Scientist: How does a nanobody grip a helical surface where a few hydrophobic side chains lie among many charges of both signs? That is the problem with this HEPN domain protein from Clostridium.

The target sequence is: MVKKKELQKLSDRKLEELKKLYDARFYDSVVEQSGLVVEYGLKASICKNIKKDMYPEYGRYKIHEPEKLIDLANLRNDLELEKSNNIDFFVSWSLLSKWSVNFRYRPIGSSDEKESKEYIKALDDQIGGVHPWIRKHW

The starting nanobody is: QVQLQESGGGLVEAGGSLRLSCLGSGLITRLNEIGWFRQAPGKEREFVASINTSGDYTNYADSVKGRFTISRDNAKNTVYLQMSSLKPEDTAVYYCAGVTDRGDEVWGQGTQVTVSS

Co-folded model of the target and the binder:
Amino acid sequence: MVKKKELQKLSDRKLEELKKLYDARFYDSVVEQSGLVVEYGLKASICKNIKKDMYPEYGRYKIHEPEKLIDLANLRNDLELEKSNNIDFFVSWSLLSKWSVNFRYRPIGSSDEKESKEYIKALDDQIGGVHPWIRKHW
Amino acid sequence: QVQLQESGGGLVEAGGSLRLSCLGSGLITRLNEIGWFRQAPGKEREFVASINTSGDYTNYADSVKGRFTISRDNAKNTVYLQMSSLKPEDTAVYYCAGVTDRGDEVWGQGTQVTVSS
């Protein structure tokens, strides 16, 4: 089990790690791990929603999909409002919401610099970034 | 590479209906989510409605809820916006747009909808 505060730290730390992986030209790793920033952050938000210090690692909480995590965090209305009011966020979420743990099985060389940069932008952009938005809800 | 083209715009009286189509020139299932946006002269572009690839999640701006319906037909490679109970304030250029797997934004050229009072 992982503490809410540790999930917050993991989300922030992972985003910084992605930037270092990008600088080192490990583009497959950037795309593969991009969804973990969202997963850790939304799991922290779920802890807030259920008023627990620890993330429950059983039953319906054993999920990775961004869209399902949104529903467990009770953030569906907030998400759709942000998408409606912020086209840059709509674009960012459209990209990140399709992330899957199965990206780890993509062939080496499947991702390039441009794709990796778009994933980091979708996470970190000051206007449309998903990670700053998640931070507001954890 | 996916390209999008809107059609179905035109002039309609208030209270009337129109159906907009967003036709892809490549598989629209390669776009993660497809949305309709509109822009009136001198105003910022605003969100109207969106639908995900499977069609099980739809979203609507408050101003169009209950009047507009988004749908998709993947066999025809098309997303539709059924507009009913049209009002003069719905007058705008309507755009469809989506994002590719690689993060590229894809926008159509727009179709004019004009609602007369």

Colleague: It begins with framework residues Phe37, Arg45, Phe47 and Trp107 against the patch around the target's Ile87 and Phe90, while its CDR loops reach the polar surroundings. Numbering is sequential along each chain, with no antibody scheme. Every structure and every verdict on binding here is a computed prediction, with nothing measured.

Scientist: Taking the best design so far as the baseline each time, what does L31Y in CDR1 do?

Colleague: It is expected to be a weaker binder. Leu31 has no lasting contact with the target, and the tyrosine variant cannot be placed reliably, so the contacts offer no explanation.

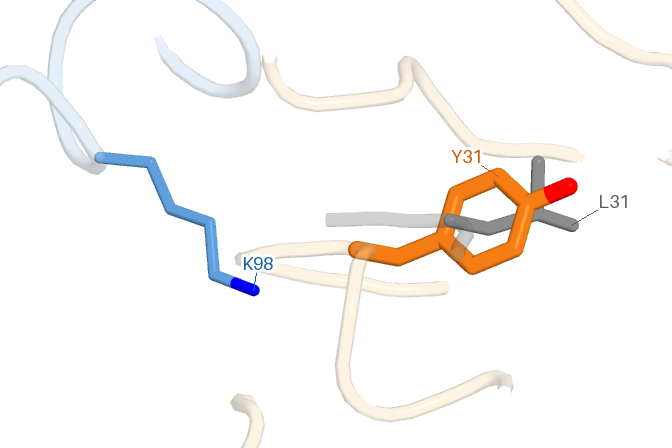
L31Y near the target's Lys98, with the old side chain gray, the new one orange and target residues blue. Dashes in these pictures mark polar contacts in a single prediction; the text follows the consensus of the predictions, so the two can differ.

Scientist: And E33T, in the same loop?

Colleague: Predicted binding is about unchanged. Thr33 still rests on the target's Phe90 but gives up glutamate's salt bridge to Lys83. Meanwhile, the binder's Asp101 gains a backbone hydrogen bond to the target's Tyr119. The bridge may be dispensable, or its loss offset.

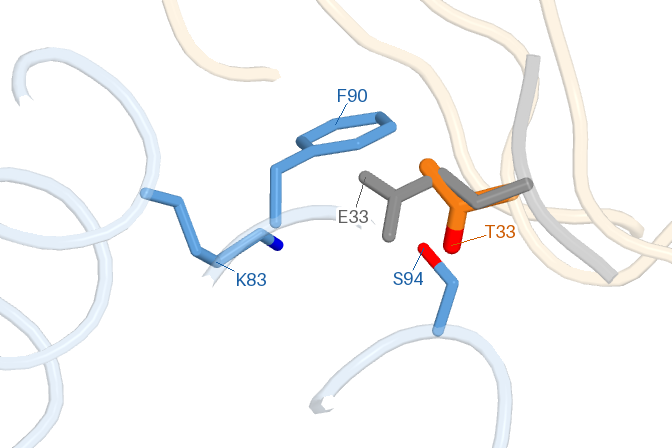
E33T with the target's Lys83, Phe90 and Ser94.

Scientist: What about N32S next door?

Colleague: That is a predicted gain, and it becomes the baseline. Like asparagine, serine hydrogen-bonds to the backbone of the target's Ser94 and lies against Lys98, though it no longer packs against Ser94. A smaller side chain may make the same bond with less crowding.

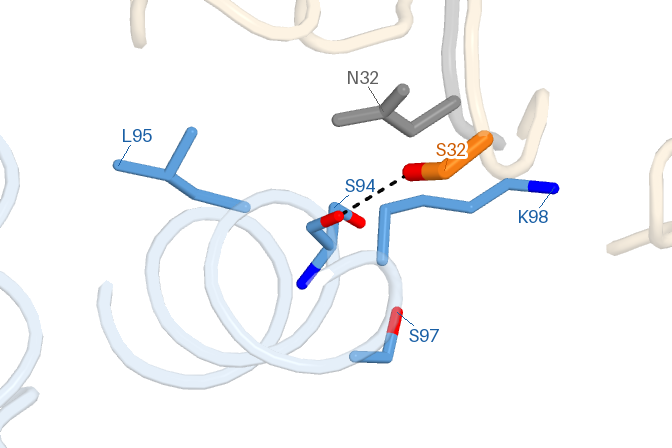
N32S with the target's Ser94, Leu95, Ser97 and Lys98.

Scientist: How does N59R fare in CDR2?

Colleague: It scores far below the baseline in the predictions. Asn59 hydrogen-bonds to both the side chain and the backbone of the target's Glu80, whereas the arginine variant has no dependable binding position. Opposite charges look attractive, but arginine may be too long for such close bonding.

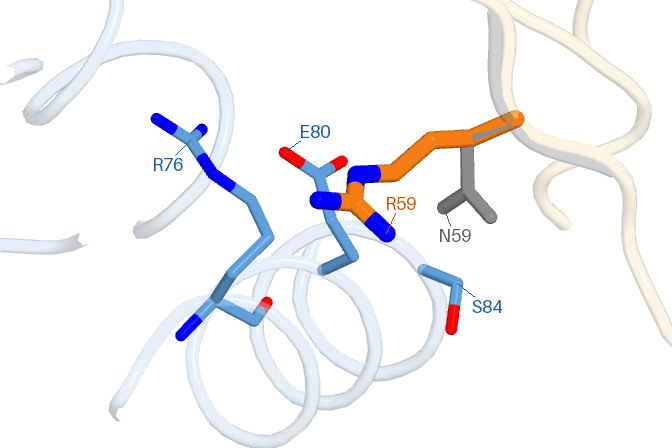
N59R laid onto the earlier design's pose, with the target's Arg76, Glu80 and Ser84.

Scientist: And G103R, over in CDR3?

Colleague: A large predicted loss. Gly103 only grazes the target's Leu95 and Glu118, and with arginine the placement of the complex becomes uncertain. The space there probably cannot take a long, charged side chain.

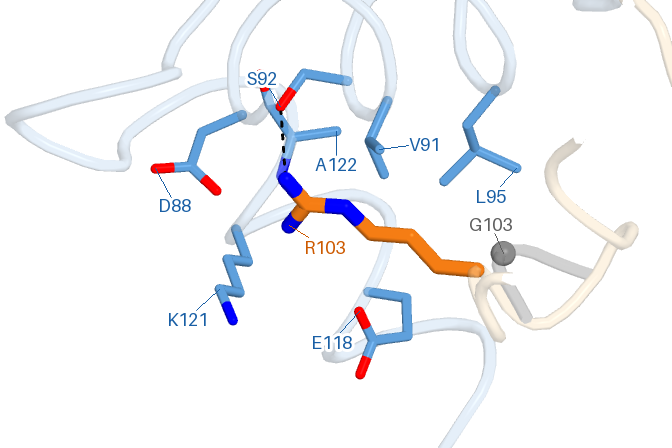
G103R with target residues including Val91, Leu95, Glu118 and Lys121.

Scientist: What happens with the neighboring mutation R102Y?

Colleague: We expect a weaker binder. Arg102 forms salt bridges with the target's Asp112 and Glu115, while tyrosine merely leans on Glu115. The target's Lys98 gains a backbone hydrogen bond from the binder's Arg30 and a salt bridge from Asp101, but these apparently don't make up for removing a positive charge beside two acids.

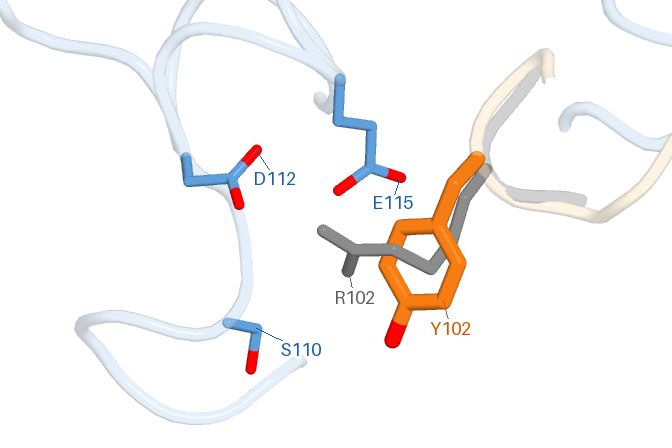
R102Y with the target's Ser110, Asp112 and Glu115.

Scientist: What does G103A do?

Colleague: It is expected to be a stronger binder and is carried forward. Where glycine hardly reached the target, alanine nestles against Leu95, Glu115 and Glu118. The binder's Val99 now meets Leu95 too, Thr29 makes a backbone hydrogen bond to Lys98, and Ser32 bonds to Ser97, although Arg102 loses its bridge to Asp112. A methyl group seems to fill a gap too small for arginine, and may also steady the loop.

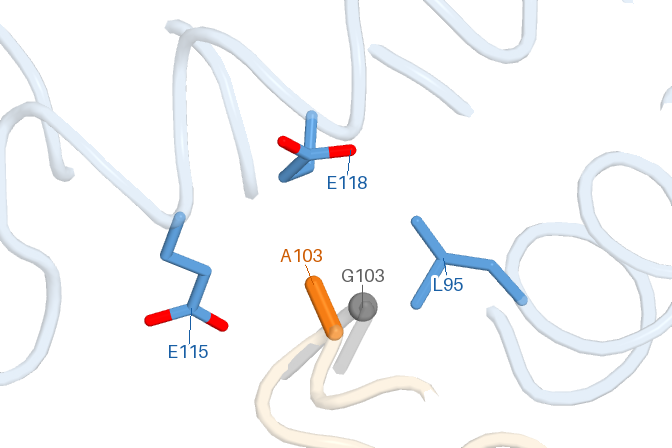
G103A with the target's Leu95, Glu115 and Glu118.

Scientist: Back in CDR1, how about E33V?

Colleague: The prediction falls far below the baseline. Glu33 bridges to the target's Lys83 and rests on Phe90, despite the like charge of Glu80 nearby, and valine leaves no trustworthy pose. The missing bridge alone can't explain that, because threonine was tolerated. Valine has a similar shape but no hydroxyl, so polarity may matter, though the two were compared with different baselines.

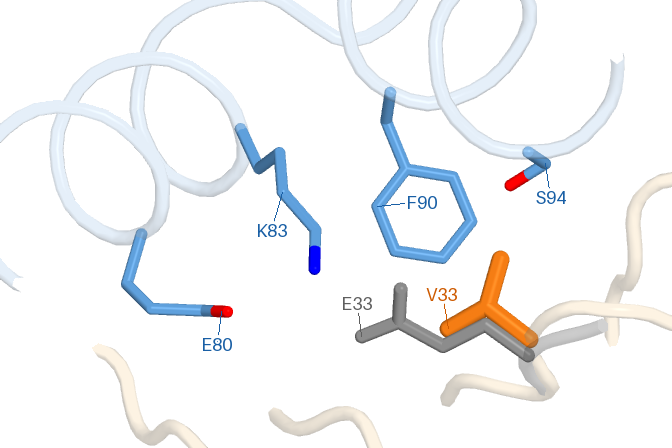
E33V laid onto the earlier design's pose, with the target's Glu80, Lys83, Phe90 and Ser94.

Scientist: Where does D101Y in CDR3 land?

Colleague: On a predicted loss. Asp101 only brushes the target's Arg106, Glu115 and Tyr119, while tyrosine settles against Lys98. The binder's Tyr57 picks up contact with Glu80, and Arg102 moves clear of the like-charged Arg106, but the hydrogen bonds from Thr29 to Lys98 and from Ser32 to Ser97 disappear. The ring may be unsettling CDR1.

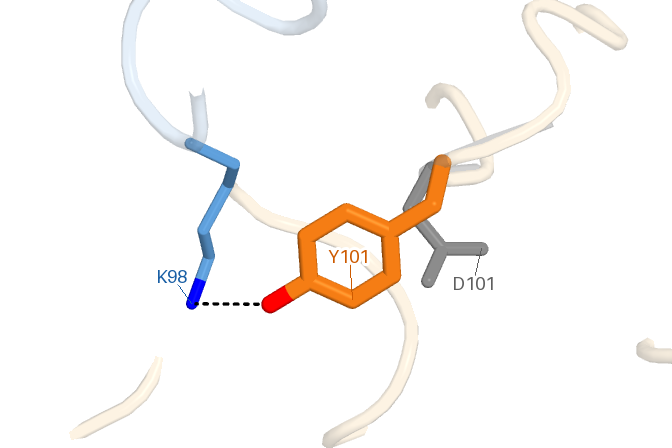
D101Y with the target's Lys98.

Scientist: And S32T?

Colleague: It scores below the baseline in predicted binding. Threonine keeps the bond to the target's Ser94 backbone and the contact with Lys98, but loses the Ser97 bond and presses against Ser94, as asparagine did. The binder's Ala103 also loses touch with Glu115. Even one extra methyl appears to crowd this spot.

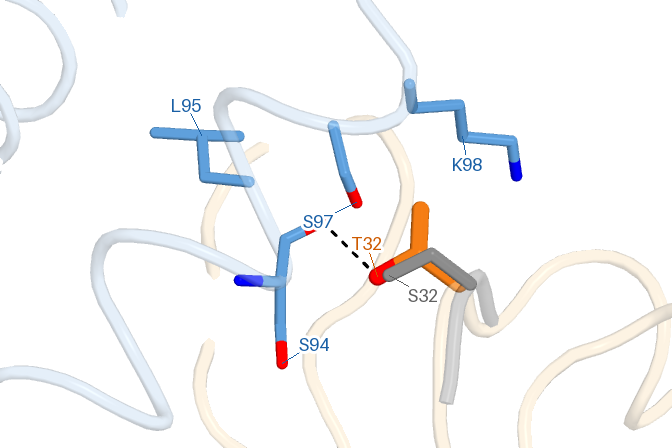
S32T with the target's Ser94, Leu95, Ser97 and Lys98.

Scientist: What comes of R30Q, also in CDR1?

Colleague: It comes out about level in the predictions, so the baseline stays. Arg30 scarcely meets the target's Lys98, and Gln30 makes a backbone hydrogen bond to it. That bond needs no particular side chain, and neither it nor the removal of a positive charge brings a clear benefit.

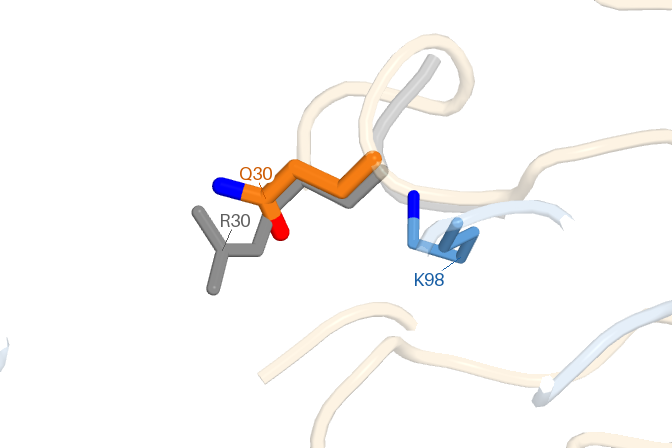
R30Q with the target's Lys98.

Scientist: How does Y57R do in CDR2?

Colleague: It brings a large predicted gain and becomes the baseline. Tyr57 hydrogen-bonds to the target's Asp71 and lies along Arg76. Arginine keeps the contact with Arg76 and trades the hydrogen bond for a salt bridge to Glu67. That pairing plausibly outweighs both the like charge of Arg76 and the loss of the bond between the binder's Ser32 and Ser97.

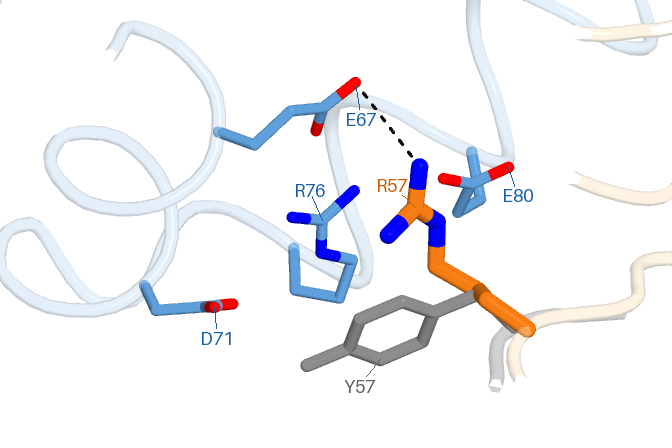
Y57R with the target's Glu67, Asp71, Arg76 and Glu80.

Scientist: What about S32Y?

Colleague: This design is expected to be a weaker binder. Tyrosine still touches the target's Lys98 but forfeits serine's hydrogen bond to the Ser94 backbone. Its hydroxyl presumably sits too far out on the ring to take over.

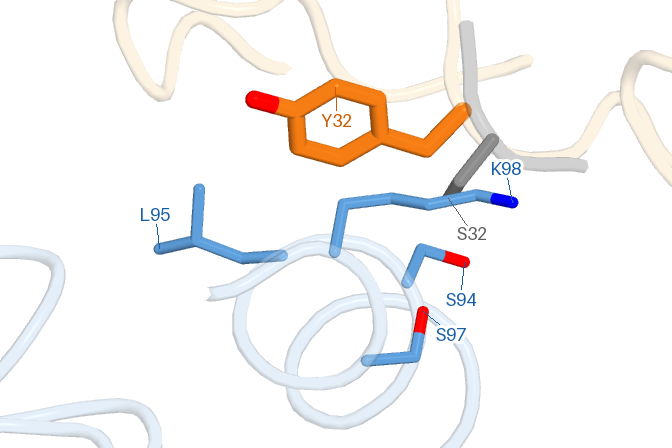
S32Y with the target's Ser94, Leu95, Ser97 and Lys98.

Scientist: And I34Y, at the end of CDR1?

Colleague: Predicted binding drops far below the baseline. Ile34 makes only glancing contact with the target's Phe90, and the tyrosine variant yields no convincing complex. The contacts don't explain this, though the position usually faces a nanobody's core, where a ring could disturb the loop's support.

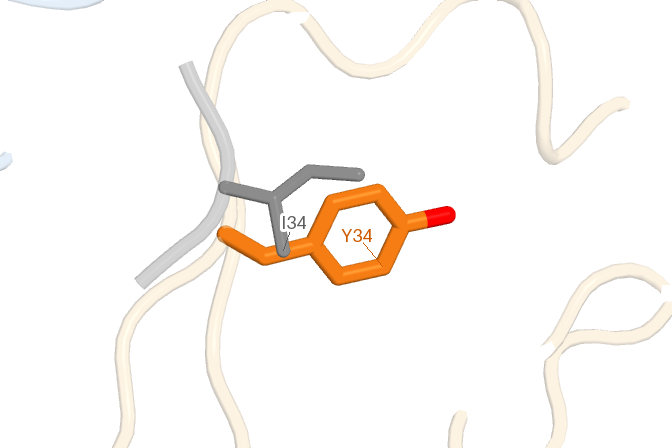
I34Y, with no target residue close enough to be drawn.

Scientist: What does D101N change?

Colleague: Essentially nothing in predicted binding, so it isn't kept. In this baseline, Asp101 has a salt bridge to the target's Arg106 and a backbone hydrogen bond to Tyr119. Asparagine only skims those two and Glu115. The charge therefore seems optional, and tyrosine's loss here more likely came from its bulk.

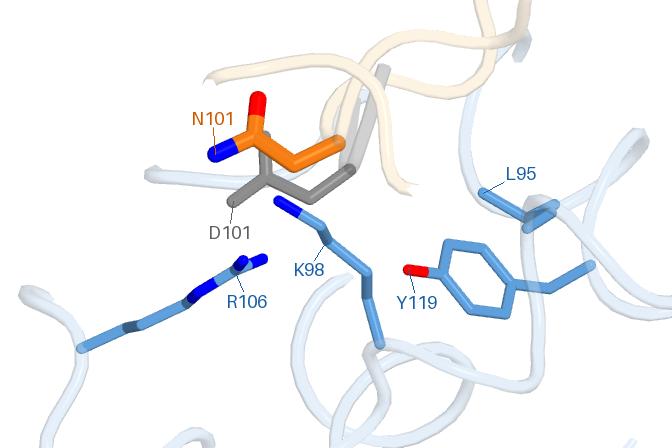
D101N with the target's Leu95, Lys98, Arg106 and Tyr119.

Scientist: How about S32E?

Colleague: A large loss is predicted. Serine bonds to the target's Ser94 backbone and touches Lys98, but the glutamate variant cannot be positioned with any certainty. Although the lysine might seem to invite an acid, glutamate is longer and cannot donate a hydrogen bond from its charged side chain. Every larger residue tried here does worse than serine.

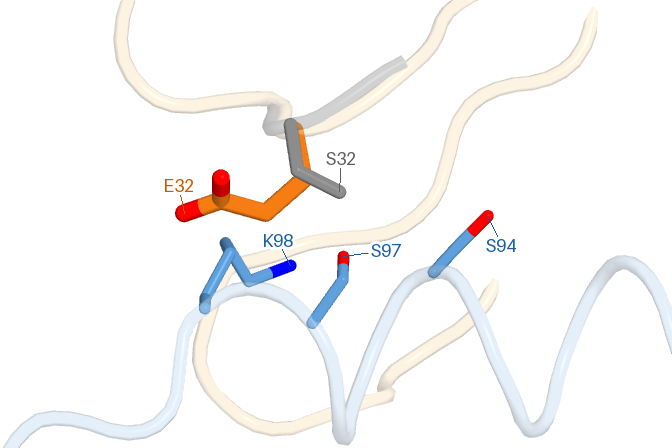
S32E laid onto the earlier design's pose, with the target's Ser94, Ser97 and Lys98.

Scientist: And L31F?

Colleague: It is predicted to roughly tie with the baseline, which stays. Neither leucine nor phenylalanine holds a contact with the target. Ring size alone is thus unlikely to explain tyrosine's loss here. Its hydroxyl or the earlier baseline could be responsible.

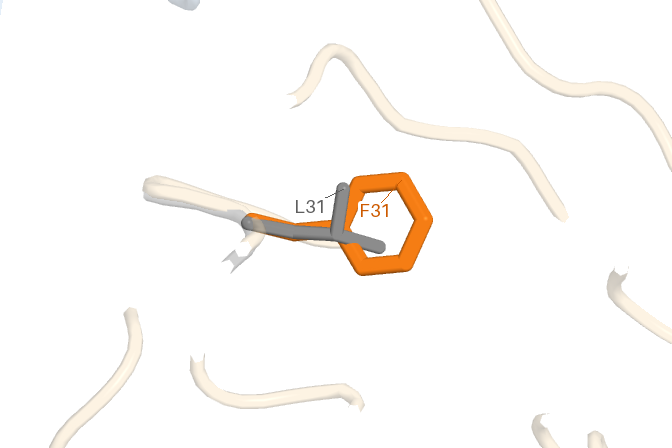
L31F, with no target residue close enough to be drawn.

Scientist: Which design is best overall?

Colleague: The one carrying N32S+Y57R+G103A. It is expected to be a far stronger binder than the starting nanobody, and its interface is modelled with confidence.

Its sequence is: QVQLQESGGGLVEAGGSLRLSCLGSGLITRLSEIGWFRQAPGKEREFVASINTSGDRTNYADSVKGRFTISRDNAKNTVYLQMSSLKPEDTAVYYCAGVTDRADEVWGQGTQVTVSS

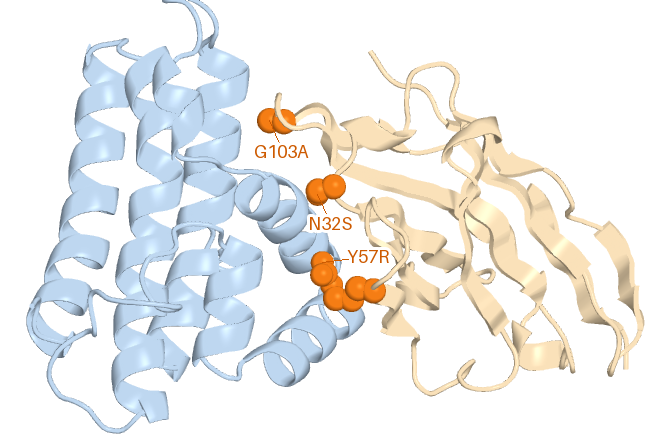
The whole final complex, with the target pale blue, the binder pale orange and the side chains that differ from the start as orange spheres.

Scientist: So what does this target want from a binder?

Colleague: In the model, the binder's Phe37, Arg45, Phe47, Ser50 and Trp107 cover the patch around the target's Ile87 and Phe90. Val99 and Glu105 meet the target's Val91, and Asp104 pairs with Lys114. None of these was mutated, so their importance is inferred from contacts alone.

Around them, the predictions favor small side chains in close quarters: serine at binder position 32 for the target's Ser94 backbone, and alanine at 103 against Leu95. They favor arginine at 57 and 102, reaching the target's Glu67 and Glu115, along with asparagine at 59 for Glu80 and a polar residue at 33. Position 30 tolerates glutamine, 31 phenylalanine and 101 asparagine.

They disfavor anything larger than serine at 32, valine at 33, and tyrosine at 31, 34, 101 or 102. They also disfavor arginine at 59 or 103 despite the neighboring acids, which suggests that a complementary charge helps only where there is room for it.